A nanobody against a PqqD family protein

The target is a PqqD family protein, or possibly one domain of it, from the Bacteroidota/Chlorobiota group. The site is mostly helical, with a strand and adjoining loops, and mixes acidic side chains with hydrophobic ones. None of these binders has been made or assayed; all structures and outcomes are computed.

Target sequence: MMMRQFEVPGYAAVSDTGFVFLGNTGETFNMNELAKEIYEQFKLHKNTDDIFNYVLENYEVDRQTFERDFDDFINRLLSFGLVKEL

Starting nanobody: EVQLVESGGGLVQPGGSLRLSCVGSGRTDTIAAMGWYRQAPGQEPEFLARIPSKRRKLYADSVKGRFTISRDLAKSTVYLQMDYLKPEDTAVYYCNAFLSDLFSEAWGQGTQVTVSS

Predicted complex (target, then binder):
Amino acid sequence: MMMRQFEVPGYAAVSDTGFVFLGNTGETFNMNELAKEIYEQFKLHKNTDDIFNYVLENYEVDRQTFERDFDDFINRLLSFGLVKEL
Amino acid sequence: EVQLVESGGGLVQPGGSLRLSCVGSGRTDTIAAMGWYRQAPGQEPEFLARIPSKRRKLYADSVKGRFTISRDLAKSTVYLQMDYLKPEDTAVYYCNAFLSDLFSEAWGQGTQVTVSS
């Protein structure tokens, strides 16, 4: 599987509480604290392998469950326009 | 779905100790981190501690040195050891978990801790 890279567009903003407002669509939702840490890694231009390993090193997650959930999260971010694939 | 149940609250004298427990059930494979908050009447919830892993523990300044968070990985259980309790620690204590879907949190119903002489 190829390593994937993303950037965060300028109109996306995440509050201290994880609240997200998409100025281009008016949509809102919330990220939990782990999601906020992952999103910050995208802002630092980390690839998906680096982010996956960061989470495994810092969180005691079930590897198989998180692998699926992380993929789902990326797809949701893409669909909302919160990240753009490079 | 994940359900969290707190226990261990009660009445204690100033300077005393209590150990709170929180047991997760259901889709516990989705739990990414567990933690504790408290809320006194008329106040906003206050973050106390979080344990993403047994080697990574985070504490609010207000409880550092008095409260210790720990986790039993085999049982999806988190503990809060509370020492040197003060009347201002009186509150409902809530267990919380961040879930791996990255959008959800689970909350317990809370356990009352009352510190009075």

Numbering is sequential along each chain, not by an antibody scheme. Every substitution is in the binder, and each mutant is built on the working design, the best so far.

1. Alanine 32 to tyrosine in CDR1 and leucine 102 to glycine in CDR3 give a mutant predicted to bind better than the start. Ala32 only grazes the target, whereas Tyr32 lies against target Leu34, Tyr59, Val61, Phe66 and Asp69, hydrogen-bonding to the last. Gly102 gives up leucine's hydrophobic contacts, Leu34 and Phe66 among them, but keeps its backbone hydrogen bond to target Asn32. Binder Phe103 newly reaches target Phe80 and Leu82. Tyrosine may be taking over space the leucine vacates. Both substitutions enter the working design.

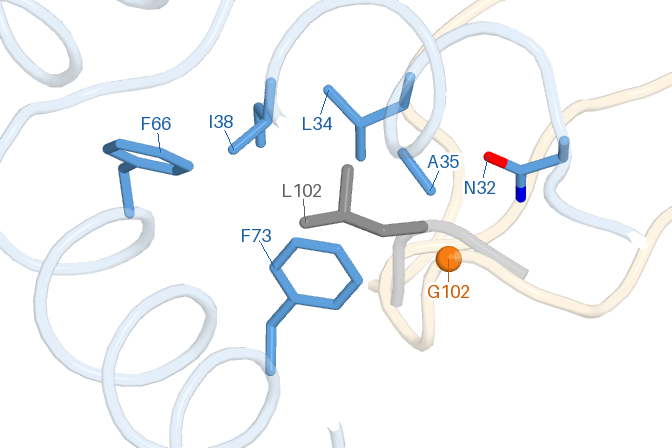
Leucine 102 to glycine, with the old side chain gray, the new residue orange and target residues, including Asn32, Leu34 and Phe66, blue. Here and below, any dashes link polar atoms that lie close in one sampled model; only those that persist from model to model count as bonds in the text.

2. With proline 52 to isoleucine in CDR2 and glycine 102 to leucine, the modelled interface is likely far worse than the working design's. No reliable pose emerges. Pro52 had rested on target Tyr59 and shared a backbone hydrogen bond with target Glu60. The restored leucine may compete with binder Tyr32, although the isoleucine could also be responsible.

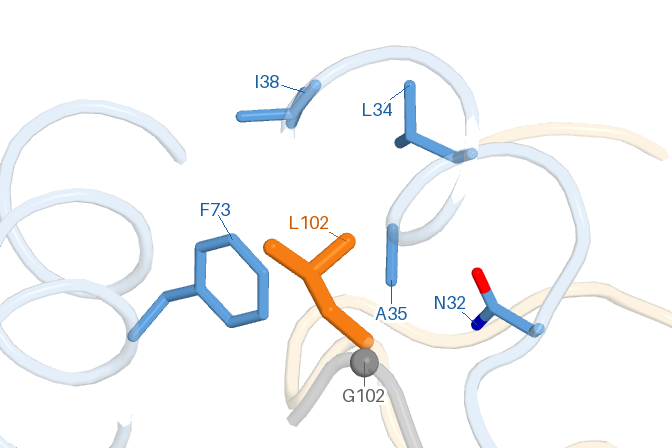
Glycine 102 to leucine, with target Asn32, Leu34, Ile38 and Phe73.

3. For serine 53 to lysine in CDR2 with glycine 102 to glutamine, predicted affinity comes out far behind. The complex cannot be modelled with confidence. Ser53 fits against target Tyr59 and Glu60, and lysine, despite its complementary charge, may be too long there. Glutamine, meanwhile, puts a polar group beside hydrophobic surface.

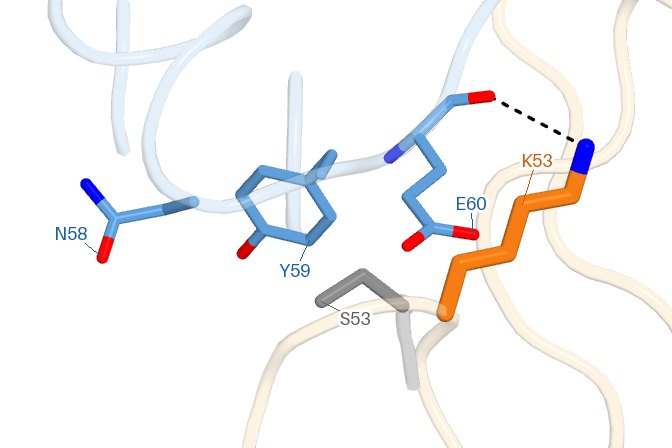
Serine 53 to lysine, with target Asn58, Tyr59 and Glu60.

4. Leucine 99 to tyrosine and serine 104 to tyrosine, both in CDR3, are predicted to weaken binding greatly. Both positions keep their backbone hydrogen bonds to target Asn32, and neither ring adds a contact. Binder Arg55 loses a hydrogen bond to the backbone of target Glu57, but this hardly explains so large a drop.

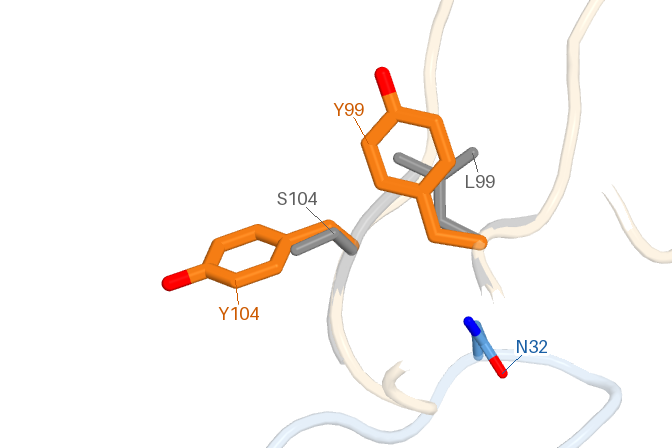
Leucine 99 to tyrosine and serine 104 to tyrosine, with target Asn32.

5. Proline 52 to phenylalanine and leucine 58 to lysine, both in CDR2, yield a modelled interface likely better than the working design's. Phe52 preserves proline's contacts with target Tyr59 and Glu60 and extends to target Glu33. Lys58, replacing a leucine with no lasting contact, forms a salt bridge to that glutamate, as does binder Arg56. Added packing and charge pairing may both help, and the two substitutions are carried forward.

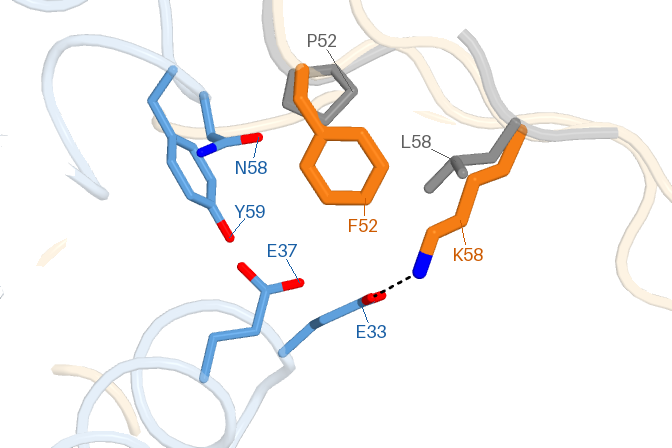
Proline 52 to phenylalanine and leucine 58 to lysine, with target Glu33, Glu37, Asn58 and Tyr59.

6. With threonine 28 to isoleucine and threonine 30 to serine in CDR1, predicted affinity comes out about even. Neither position touches the target consistently, before or after, which probably accounts for the tolerance. The working design stays as it is.

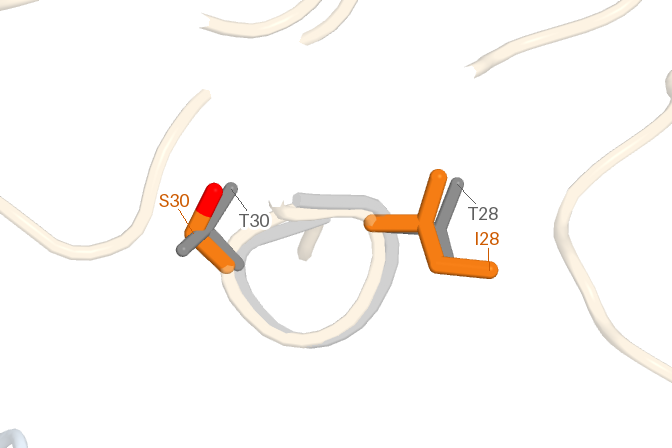
Threonine 28 to isoleucine and threonine 30 to serine, with no target residue near enough to draw.

7. The mutant carrying aspartate 29 to glutamate in CDR1 and serine 100 to aspartate in CDR3 is expected to bind far worse. Asp29 had formed a salt bridge with target Arg68, while Glu29 merely brushes target Thr65. Asp100, like the serine, lies against target Asp69, but now sets one negative charge beside another. Repulsion is a plausible cause, though the effects are not separated.

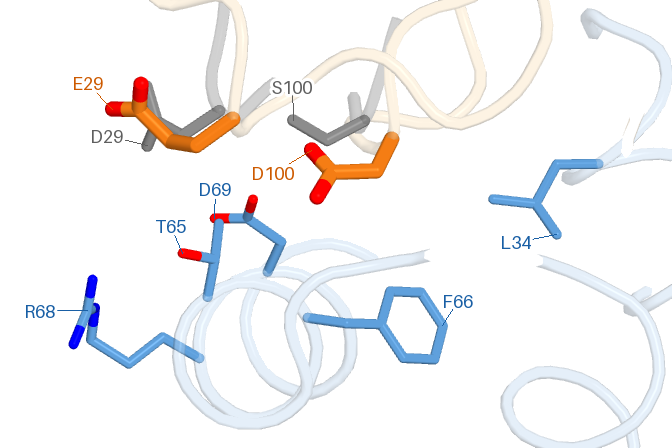
Serine 100 to aspartate and aspartate 29 to glutamate, with target Thr65, Arg68 and Asp69.

8. Arginine 55 to asparagine in CDR2, with glycine 102 to glutamine, leaves a predicted interface likely much poorer than the working design's. There is no dependable pose to inspect. Asparagine may be too short to repeat arginine's hydrogen bond to the backbone of target Glu57, but Gln102, shared with mutant 3, is also suspect.

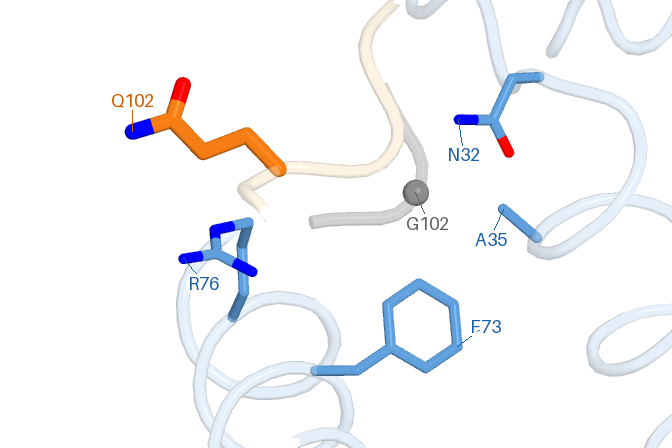
Glycine 102 to glutamine, overlaid on the working design's pose, with target Asn32, Ala35, Phe73 and Arg76.

9. For phenylalanine 98 to tyrosine and aspartate 101 to glutamine in CDR3, computed affinity falls far behind. The binder's placement becomes uncertain. Phe98 had packed against target Asn32 and Glu33, where an added hydroxyl may not fit. Asp101 had made a backbone hydrogen bond to target Arg76, and glutamine removes a negative charge near that arginine.

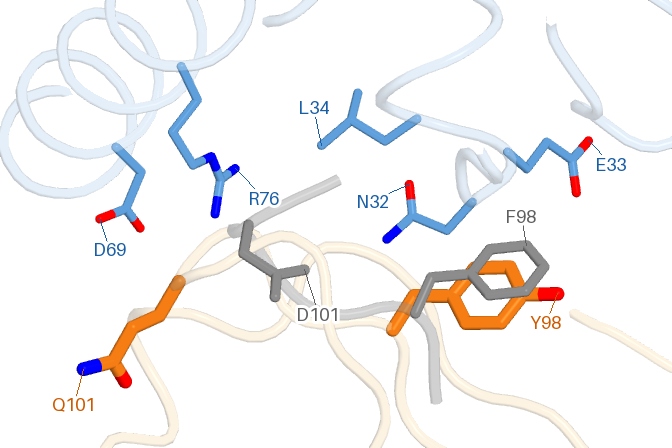
Phenylalanine 98 to tyrosine and aspartate 101 to glutamine, with target Asn32, Glu33, Leu34 and Arg76.

10. Aspartate 29 to serine and tyrosine 32 to methionine give a mutant predicted to bind about as well as the working design. Met32 still covers target Leu34, Tyr59, Val61 and Phe66. It loses the hydrogen bond to target Asp69, but binder Ser100 gains one. Ser29 forfeits the salt bridge to target Arg68, which therefore seems dispensable, making Asp100 the likelier problem in mutant 7. Neither substitution is kept.

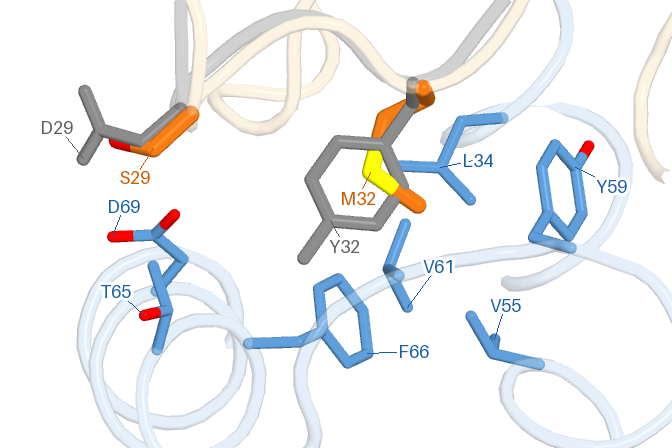
Tyrosine 32 to methionine and aspartate 29 to serine, with target Leu34, Tyr59, Val61, Phe66 and Asp69.

11. With serine 100 to asparagine and aspartate 101 to glutamate, the modelled interface is likely far worse. No credible pose replaces the one in which these residues meet target Asp69 and Arg76. Both substitutions preserve charge and add bulk, suggesting that this stretch of CDR3 has little spare room.

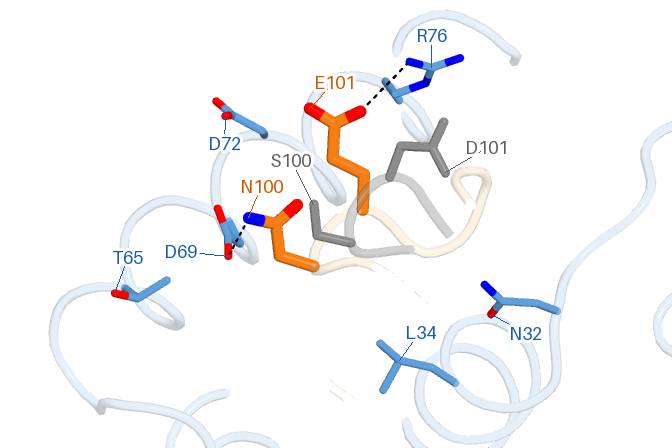
Aspartate 101 to glutamate and serine 100 to asparagine, with target Asp69, Asp72 and Arg76.

12. Arginine 50 to tyrosine in CDR2 and glycine 102 to methionine put predicted affinity far behind the working design's. Arg50 had lightly touched target Glu33, while Tyr50 makes no stable contact, and binder Arg56 loses its salt bridge to that glutamate. Met102 reaches target Leu34, Ala35, Ile38, Asp69 and Phe73, but binder Ser100 leaves Asp69 and binder Phe103 leaves target Phe29. The new packing may come at its neighbours' expense.

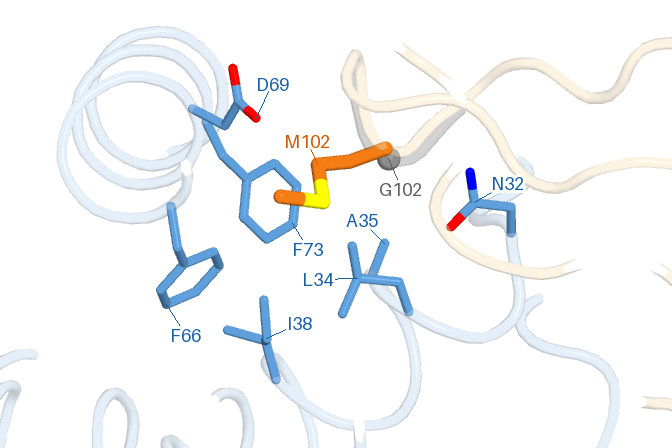
Glycine 102 to methionine, with target Leu34, Ala35, Ile38, Asp69 and Phe73.

13. The mutant with tyrosine 32 to leucine and glycine 102 to phenylalanine is expected to bind much more weakly. Phe102 occupies the hydrophobic surface once covered by Leu102, but Leu32 retains only target Leu34 and Val61. Binder Phe52 and Arg56 also lose their contacts with target Glu33. This surface seems better approached from CDR1 than from CDR3.

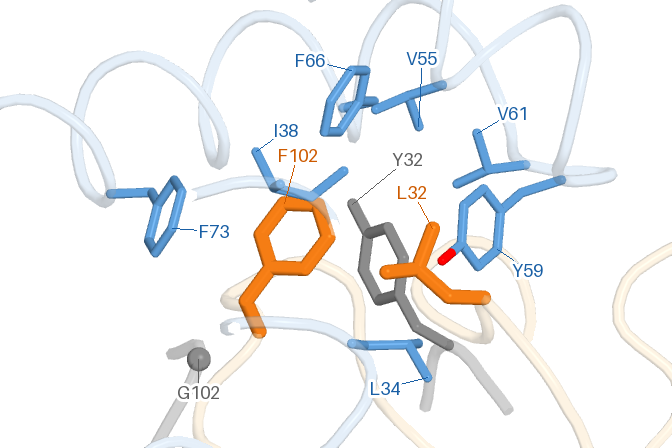
Glycine 102 to phenylalanine and tyrosine 32 to leucine, with target Leu34, Val61, Phe66 and Phe73.

14. Threonine 28 to isoleucine and alanine 33 to glycine, both in CDR1, produce a modelled interface likely better than the working design's. Neither new residue holds a target contact, and Ala33 had only skimmed target Tyr59. The gains appear elsewhere: binder Arg50 packs against target Glu33 and replaces binder Arg56 in a salt bridge to it, while binder Phe98 reaches target Leu34. Removing a methyl group may let the neighbours settle, but glycine is never tried alone. Both substitutions are carried forward.

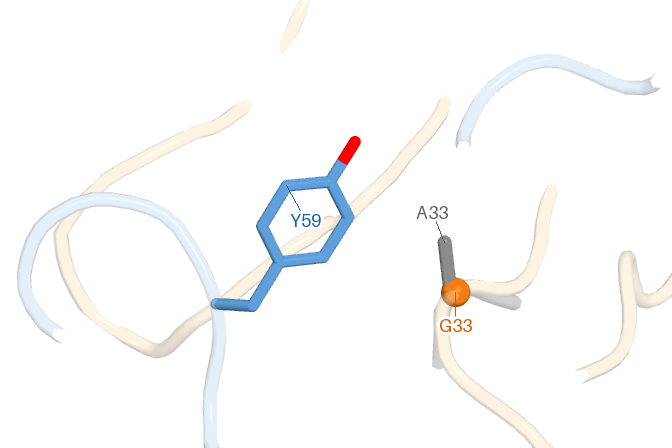
Alanine 33 to glycine, with target Tyr59.

15. For serine 53 to asparagine with phenylalanine 98 to valine, predicted affinity comes out roughly level. Asn53 keeps serine's packing and adds hydrogen bonds to the backbone of target Glu57 and Asn58. The smaller Val98 retains target Asn32 and Leu34 but loses Glu33 and Tyr59, and binder Lys54 and Leu73 release target Glu60. Gains and losses may cancel, and the working design is unchanged.

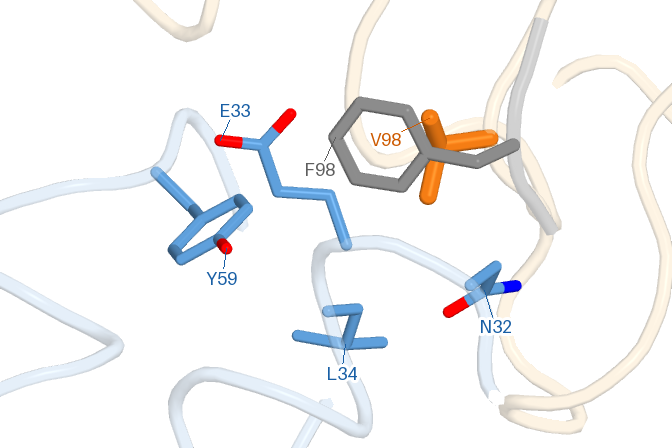
Phenylalanine 98 to valine, with target Asn32, Glu33, Leu34 and Tyr59.

16. Glycine 102 to serine and phenylalanine 103 to tryptophan, both in CDR3, are predicted to make binding far worse. The mutant finds no trustworthy pose. Phe103 had nestled among target Met31, Arg76, Leu77, Phe80 and Leu82. Tryptophan may overfill this hollow, or even serine may disturb the turn that glycine allows.

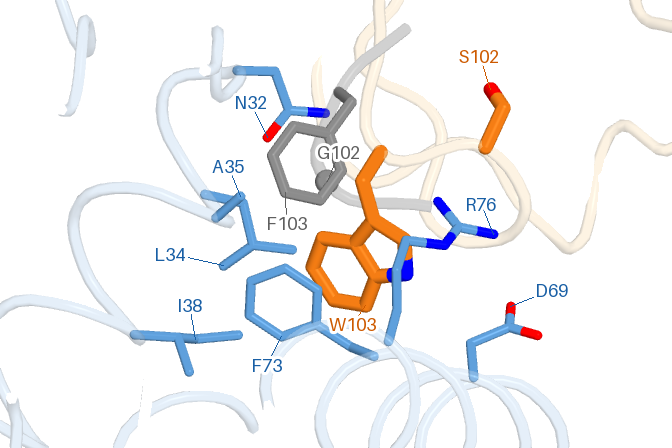
Phenylalanine 103 to tryptophan and glycine 102 to serine, with target Asn32, Leu34, Phe73 and Arg76.

The best design is mutant 14, predicted to bind far better than the start and modelled with a confident interface. It carries Ile28, Tyr32, Gly33, Phe52, Lys58 and Gly102, although the Lys58 salt bridge is no longer among its contacts.

Final sequence: EVQLVESGGGLVQPGGSLRLSCVGSGRIDTIYGMGWYRQAPGQEPEFLARIFSKRRKKYADSVKGRFTISRDLAKSTVYLQMDYLKPEDTAVYYCNAFLSDGFSEAWGQGTQVTVSS

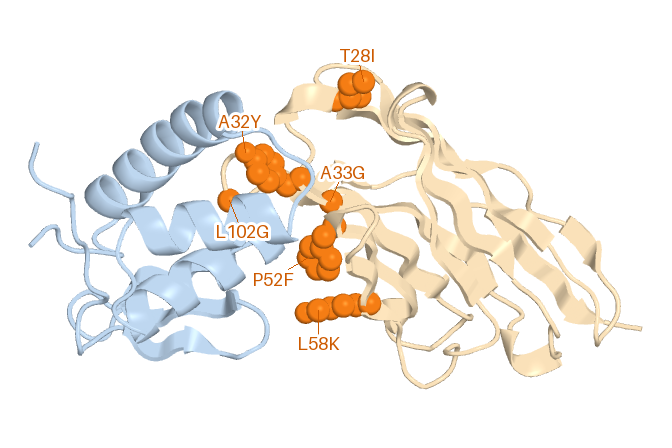
The final complex, with the target pale blue, the binder pale orange and side chains that differ from the start as orange spheres.

The predictions favor a binder that covers two hydrophobic patches. Tyrosine or methionine at binder position 32 spans target Leu34, Tyr59, Val61 and Phe66, and phenylalanine at 103 sits by target Met31, Leu77, Phe80 and Leu82. Between them, the backbone of binder residues 99, 102 and 104 hydrogen-bonds to target Asn32. Binder Phe52 and Phe98 pack against target Glu33 and Tyr59, while binder Arg50 and Arg56 pair with target Glu33 and Glu37. Binder position 53 accepts a small polar residue beside target Glu60.

The predictions also favor keeping Gly33 and a compact CDR3, with Ser100, Asp101 and Gly102. They weigh against a negative charge beside target Asp69, larger side chains along binder residues 99 to 104, and above all any replacement of Gly102: every mutant that replaces it fares far worse in the models, though always alongside a second substitution.